Side-chain replacements in a minibinder against a bacterial lumazine-binding protein

Target, a bacterial lumazine-binding protein or one domain of it: MSIEKMPVLVEAVNLYFQALHECDLEKFDQVFHSSCSLFDTDDGKLTVVPIADYRRVIAERVSPMSKGQPRDDALISADFLSADTSVTKVRLRIHDKVFIDHLNWAYVDGSFMIVAKLWHDISTAPA

Starting binder, 64 residues in three helices: SKELEEFRAAKERIKDQVFEALKNGDEERVKSLKAEAIQRHGGSDELKEALKQLFHNLIKVWNH

Predicted complex (target, then binder):
């Protein structure tokens, strides 16, 4: 299994963090594949949101950056399934909420693109 | 199925209205929109649950 694309993946993860912190649609479109969906589960109920709906959230919400919030994010782990397929676990704060995301990446057309995001709000969990 | 087709056609309009209310922090408007959508499109238990799920999903993703 090649780790040669790890630096490229780390750059894509940082671009993801920037896109959400800034609510920047150009950066968002560079890291999210159009086929992506977002998933969570609460009390056995599945949430499925297509990327187009999440893109509207990014386009319309007040960004953390505009409120003067500092970046508060981290890459926790990265694992390559192949040279072109990876899973990353990340943590980030958006306003008053803290999230854990599992991002599934595919290397397509010269860059890593997120094709699935499983997330959970951990704001009430102890540090 | 006519009710399902009407729901599908209305879904983008419902999303527009919900995101606008969420952008404005108008929680009472979101509740009103949910009640109106269920009244207009929730002719069956299946459609009512689909509408409840849609609103849950939009509110939840708004916070990320």
């Amino acid at each position: 299994m090649s780790i040669e694309k790890m630096p490229v993946l780390v750059e894509a993860v940082n671009l993801y963090f920037q896109a959400l912190h800034e609510c920047d649609l150009e950066k968002f479109d560079q890291v999210f594949h159009s086929s992506c969906s977002l998933f969570d589960t609460d009390d056995g109920k599945l949430t499925v949101v297509p990327i187009a709906d999440y893109r509207r959230v990014i386009a319309e919400r007040v960004s953390p950056m505009s409120k003067g919030q500092p970046r508060d994010d981290a890459l926790i782990s990265a694992d390559f399934l192949s040279a072109d397929t990876s899973v990353t676990k990340v943590r980030l704060r958006i306003h008053d909420k803290v999230f854990i995301d599992h991002l599934n990446w595919a290397y397509v057309d010269g860059s890593f693109m997120i094709v699935a995001k499983l997330w959970h709000d951990i704001s009430t969990a102890p540090a | 199925s006519k009710e399902l087709e009407e729901f599908r056609a209305a879904k983008e309009r419902i999303k527009d209205q919900v995101f606008e209310a969420l952008k404005n922090g108008d929680e009472e408007r979101v509740k009103s929109l949910k009640a109106e959508a269920i009244q207009r499109h929730g002719g069956s238990d299946e459609l009512k649950e689909a509408l409840k799920q849609l609103f849950h999903n939009l509110i939840k993703v708004w916070n990320h």

The site spans a target helix carrying Asp53, Tyr54, Arg56, Val57 and Glu60, the adjoining Arg61, and several strands. In the starting design, binder helix 1 meets the target helix, while binder helix 3 runs past target Asp40, Asp42, Thr47 and Val49. The binder's terminal His64 sits among target Tyr54, Leu92, Phe99, Asp101, Lys117 and Trp119. All structures and changes in binding described here are predictions, not measurements. Each variant is compared with the baseline, the best design up to that point.

N57M is predicted to strengthen binding. In binder helix 3, Asn57 rests on target Thr47 and hydrogen-bonds to the backbone of Val48. Methionine gives up that bond but reaches target Val49 as well as Thr47, suggesting that nonpolar contact is worth more along this strand. The replacement enters the baseline.

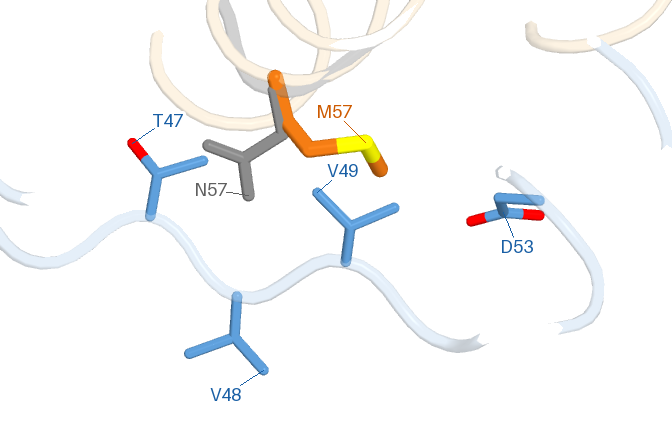
N57M beside target Thr47, Val48, Val49 and Asp53, with the old side chain in gray, the new one in orange and target residues in blue. These views use one predicted model apiece and draw its polar contacts as dashes; the text counts only contacts that most of the models share.

The L47Q/V61A variant is expected to be a stronger binder. Binder position 47 has no lasting target contact with either side chain. Binder Val61 touches target Val49, Tyr54 and Val57, whereas alanine touches only Val49. A smaller residue may let helix 3 seat more comfortably, though neither replacement is tested alone. Both are carried forward.

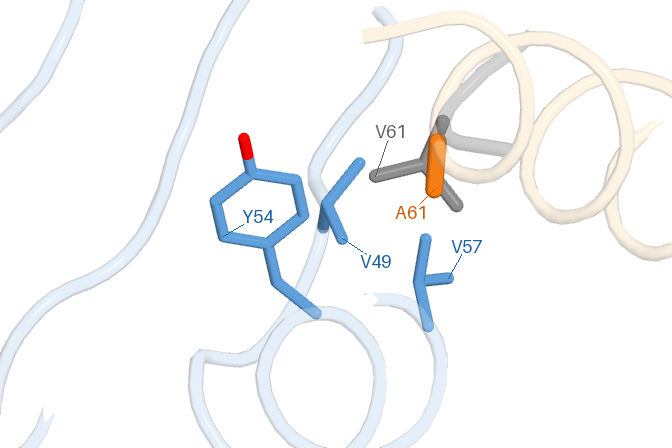
V61A with target Val49, Tyr54 and Val57.

F19D is predicted to weaken binding greatly. Phe19, in binder helix 1, lies against target Arg56 and Val57, while aspartate only grazes Arg56. A new salt bridge from binder Lys23 to target Glu60 apparently cannot make up for the missing ring.

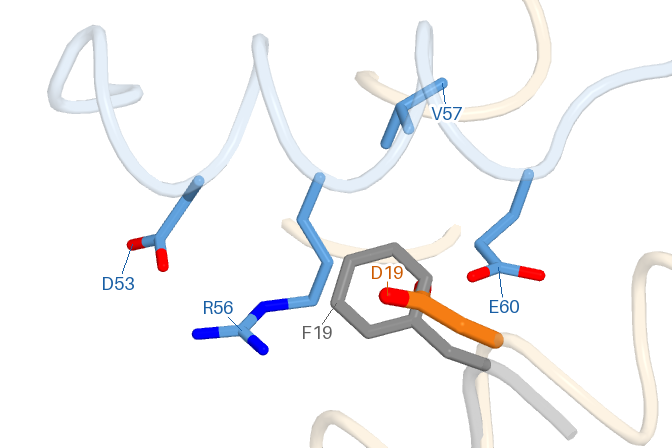
F19D with target Asp53, Arg56, Val57 and Glu60.

A much weaker binder is expected from A61I/H64K. Isoleucine extends from target Val49 to Asp53 and Val57. Lysine keeps the terminal backbone hydrogen bonds but loses those that the histidine side chain makes to target Tyr54 and Asp101. Either the added bulk or the lost bonds could be responsible.

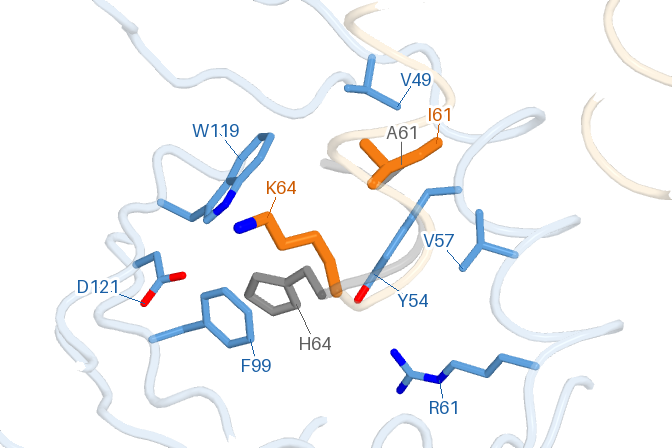
A61I/H64K with target Val49, Tyr54, Val57, Arg61, Phe99 and Trp119.

For E49W/H64F, predicted binding is far weaker. Tryptophan removes the salt bridge from binder Glu49 to target Lys45 and finds no stable partner. Phenylalanine lies among target Leu38, Tyr54, Phe99 and Trp119, but its ring cannot hydrogen-bond to Tyr54 or Asp101. An aromatic ring alone may not satisfy this partly polar pocket.

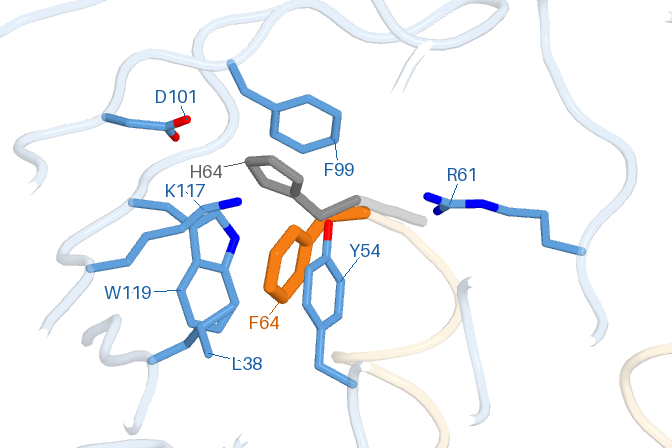
H64F with target Leu38, Tyr54, Phe99, Asp101 and Trp119.

F19D/K60S is predicted to weaken binding sharply. Lys60, in binder helix 3, forms salt bridges with target Asp40 and Asp42 and lies along Thr47 and Trp119. The short, neutral serine loses nearly all of this. Binder Asp19 pairs with target Arg56 here, but since F19D is already damaging alone, the cost of the serine is unclear.

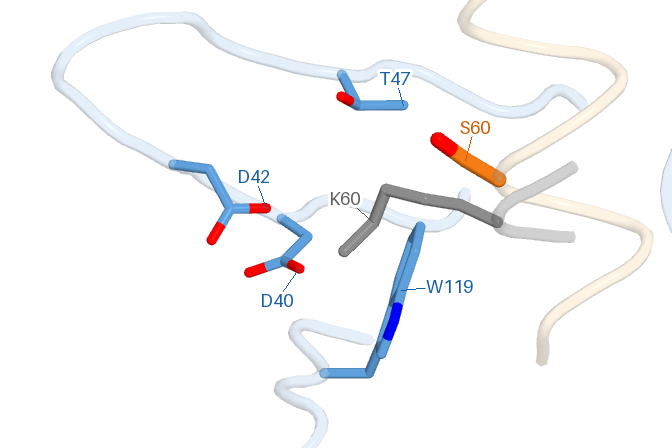
K60S with target Asp40, Asp42, Thr47 and Trp119.

The W62D/N63Y variant is expected to be a much weaker binder. Near the end of helix 3, binder Trp62 covers target Val57, Glu60 and Arg61, a surface that aspartate hardly reaches. Binder position 63 touches target Lys97 as either asparagine or tyrosine, so the loss of the broad indole ring is the likelier cause.

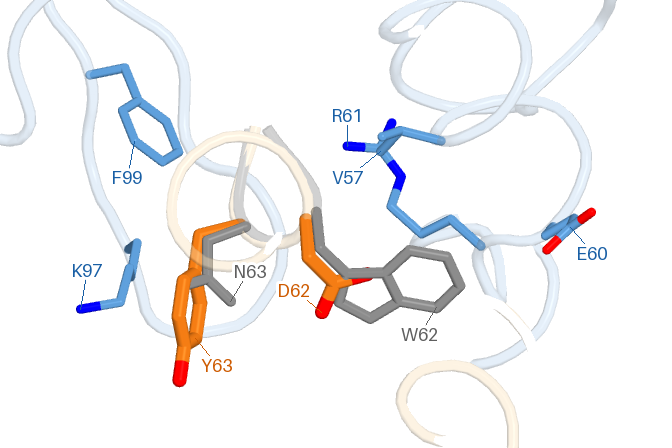
W62D/N63Y with target Val57, Glu60, Arg61, Lys97 and Phe99.

H56R/H64Y leaves predicted binding about the same. Binder His56 hydrogen-bonds to target Asp42, whereas arginine puts a positive charge near target Lys45. Tyrosine preserves the bond to target Asp101, bonds to Tyr16 and Lys117, and reaches Leu20 and Ile94. The replacements may each be neutral or may offset one another, and neither is kept.

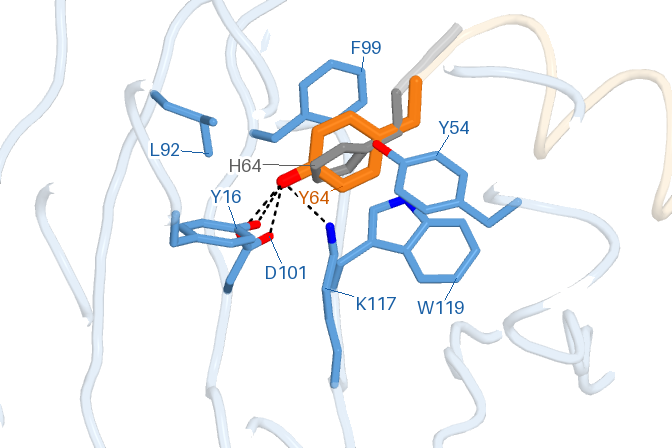
H64Y with target Tyr16, Tyr54, Asp101, Lys117 and Trp119.

K60Y/H64M is predicted to weaken binding substantially. Binder Tyr60 still lies against target Thr47 and Trp119, but offers a hydrogen bond to Asp40 in place of the salt bridges. Binder Met64 contacts the pocket's aromatic residues without bonding to target Asp101. Both replacements sacrifice polar interactions, and either could account for the result.

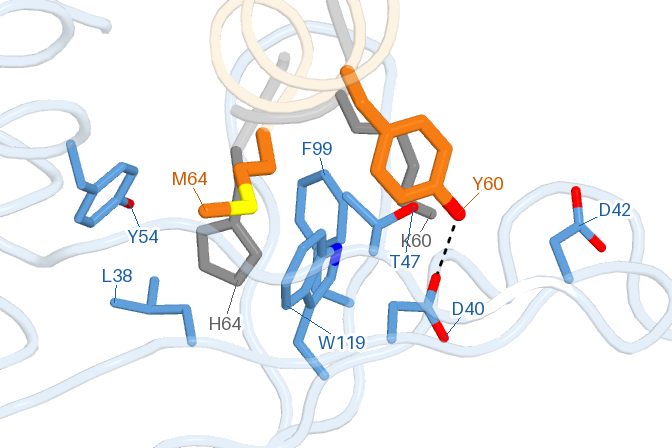
K60Y/H64M with target Asp40, Asp42, Thr47, Tyr54, Phe99 and Trp119.

With D16E, no appreciable change in binding is predicted. Either acid on binder helix 1 forms a salt bridge with target Arg56, whose flexible side chain presumably accommodates the difference in length. The baseline retains Asp16.

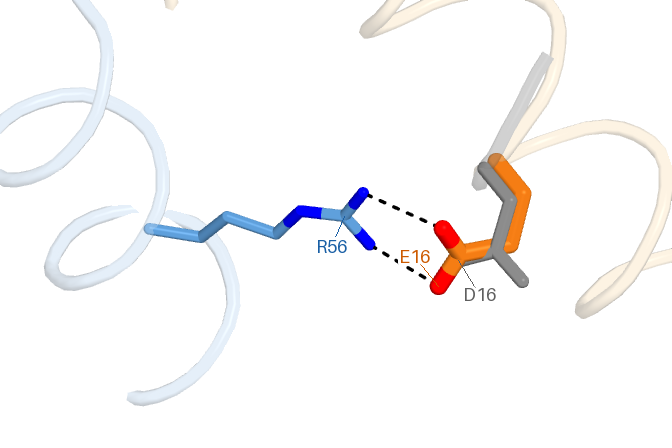
D16E with target Arg56.

The K60H variant is expected to be a far weaker binder. Histidine, shorter than lysine and mostly uncharged, loses the salt bridges to target Asp40 and Asp42 and only brushes Asp42, Thr47 and Trp119. This single replacement suggests that the acidic patch needs a long, positively charged partner.

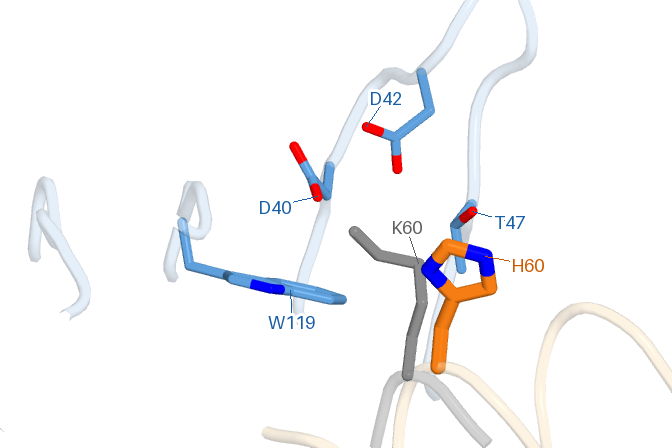
K60H with target Asp40, Asp42, Thr47 and Trp119.

D16Q/A61W is predicted to weaken binding greatly. Glutamine reduces the salt bridge with target Arg56 to a hydrogen bond. Tryptophan reaches well beyond target Val49 to Leu38, Phe39, Asp40, Tyr54, Lys117 and Trp119, while binder Met57 loses its contact with target Thr47. The large ring may disturb the seating of helix 3 despite its added contacts, although the lost charge could also matter.

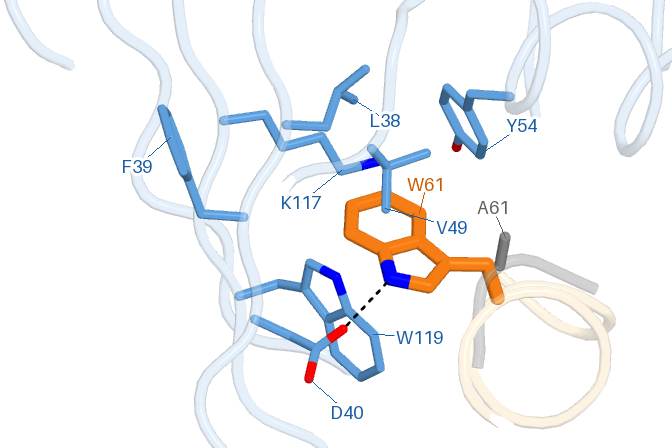
A61W with target Leu38, Phe39, Asp40, Val49, Tyr54, Lys117 and Trp119.

Predicted binding is essentially unchanged by K2R/K11Q. Both positions lie in binder helix 1 and make no sustained contact with the target before or after replacement. Neither change is adopted.

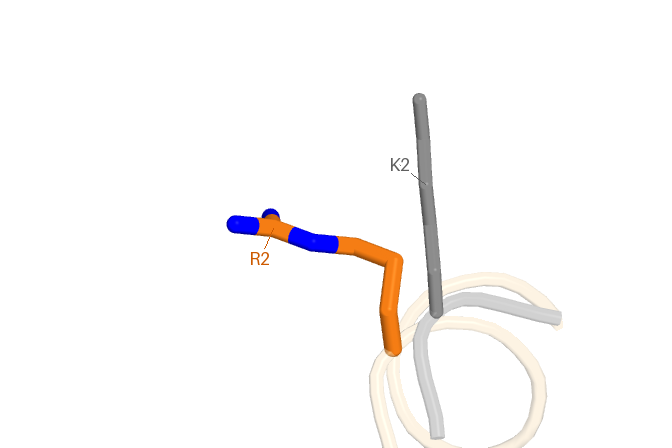
K2R, with no target residue near enough to be drawn.

The V30I/N63Q variant is expected to be a stronger binder. Position 30, in binder helix 2, does not engage the target, and binder Gln63 touches target Lys97 as asparagine does. Elsewhere, binder Lys23 and Met57 gain packing against target Glu60 and Asp53, respectively, while some contacts with target Asp42 are lost. The contacts do not clearly explain the gain or assign it to either replacement. Both join the baseline.

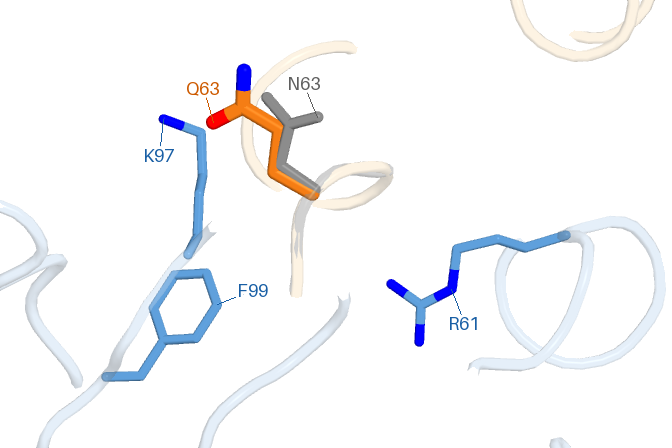
N63Q with target Arg61, Lys97 and Phe99.

W62M/H64E is predicted to weaken binding severely. Methionine keeps the contact with target Val57 but not those with Glu60 and Arg61. Glutamate forms a salt bridge with target Lys117, yet sits near the like-charged Asp101 and loses most of the histidine's packing. Reduced coverage and charge repulsion plausibly both contribute.

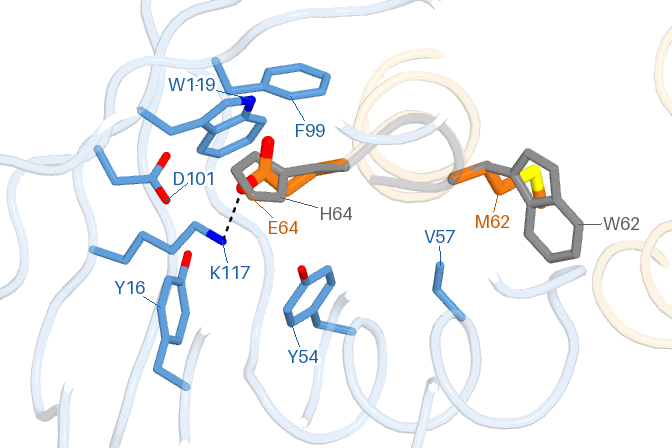
W62M/H64E with target Tyr54, Val57, Phe99, Asp101, Lys117 and Trp119.

H64Y alone is expected to bind about as well as the baseline. Like histidine, tyrosine hydrogen-bonds to target Asp101 and Lys117. Its further reach to target Tyr16, Leu20 and Ile94 brings no evident benefit, suggesting that a ring able to hydrogen-bond matters more than extra size. Binder His64 stays.

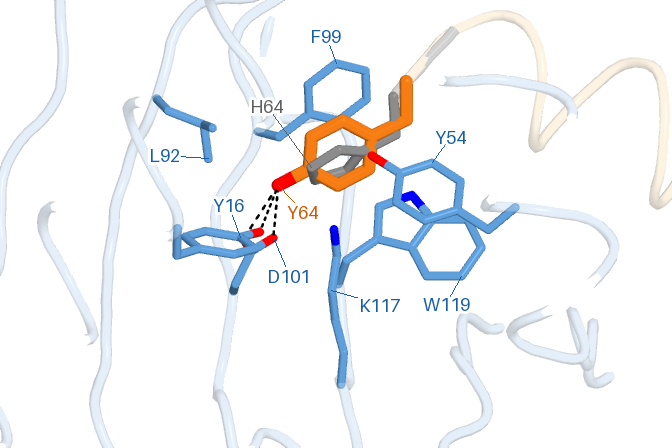
H64Y with target Tyr16, Tyr54, Leu92, Phe99, Asp101, Lys117 and Trp119.

E49R makes little difference to predicted binding. The salt bridge from binder helix 3 to target Lys45 disappears, and arginine finds no lasting contact in its place. That bridge therefore appears dispensable. The baseline keeps Glu49.

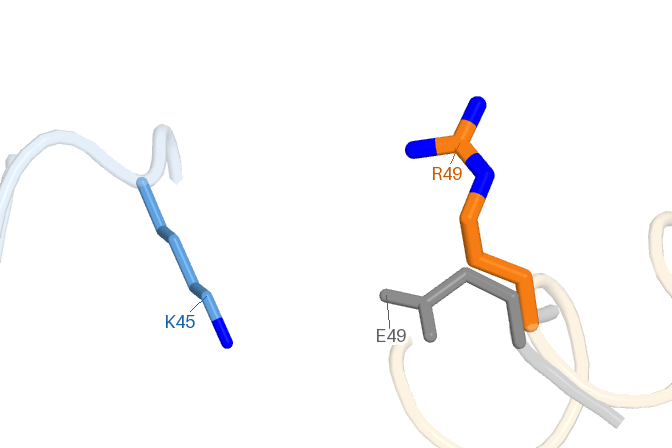
E49R with target Lys45.

I30V/M57N, which restores two starting residues, is predicted to weaken binding. Asparagine regains its hydrogen bond to the backbone of target Val48 but gives up methionine's packing against Thr47, Val49 and Asp53. This agrees with the earlier preference for methionine, although binder position 30 may contribute without touching the target.

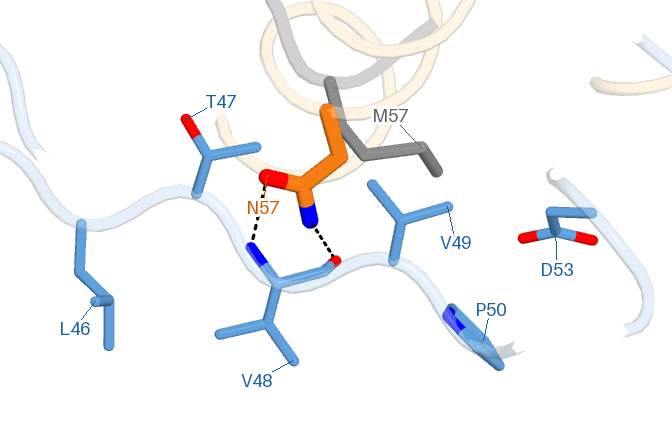
M57N with target Thr47, Val48, Val49 and Asp53.

The F19N/E49A variant is expected to be a much weaker binder. Binder Phe19 spans target Arg56, Val57 and Glu60 in this baseline, and asparagine makes only glancing contact there. Alanine removes the salt bridge to target Lys45. Because E49R loses that bridge at little cost, the missing phenyl ring is the probable cause.

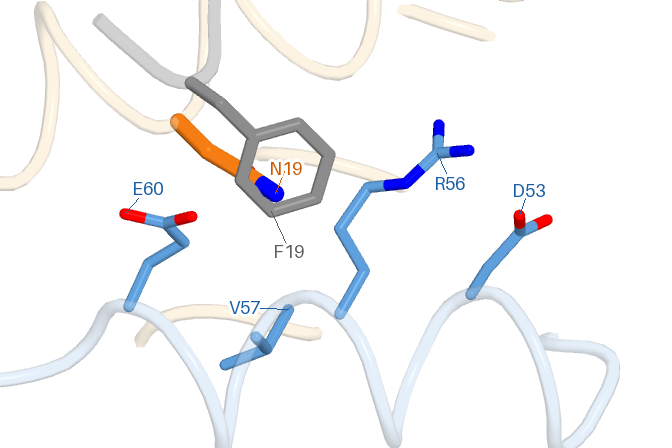
F19N with target Asp53, Arg56, Val57 and Glu60.

The best design overall carries V30I/L47Q/N57M/V61A/N63Q. It is expected to be a much stronger binder than the starting design, and its interface is modelled with confidence.

Final sequence: SKELEEFRAAKERIKDQVFEALKNGDEERIKSLKAEAIQRHGGSDEQKEALKQLFHMLIKAWQH

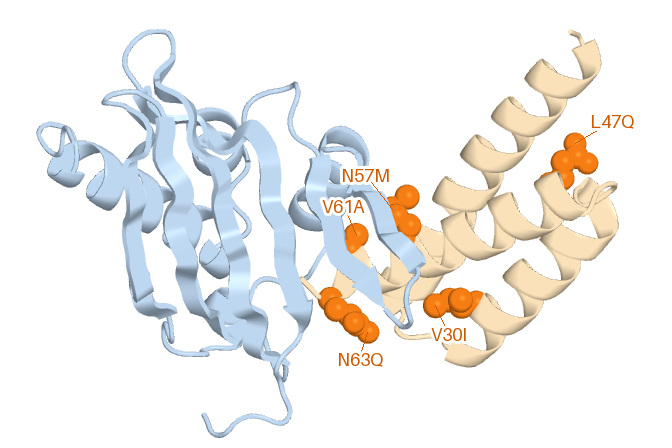
The final complex, with the target in pale blue, the binder in pale orange and side chains that differ from the start as orange spheres.

Against this target, the predictions favor an interface carried by binder position 19 and the end of helix 3. The clearest preferences are for phenylalanine at 19, against target Arg56 and Val57; lysine at 60, paired with target Asp40 and Asp42; and nonpolar methionine at 57, over target Thr47 and Val49. Binder position 64 accepts histidine or tyrosine, rings that fit among the target's aromatic residues while hydrogen-bonding to its Asp101. Paired replacements suggest, less firmly, a small residue at binder position 61 and a broad tryptophan at 62.

The predictions disfavor small polar residues at binder position 19 and loss of the long cation at 60. With the caution due to paired changes, they also disfavor bulk at 61, smaller side chains at 62, and charged or purely nonpolar side chains at 64. Binder positions 2, 11 and 49 appear tolerant, and either acid serves at 16. Added contact alone does not reliably strengthen predicted binding.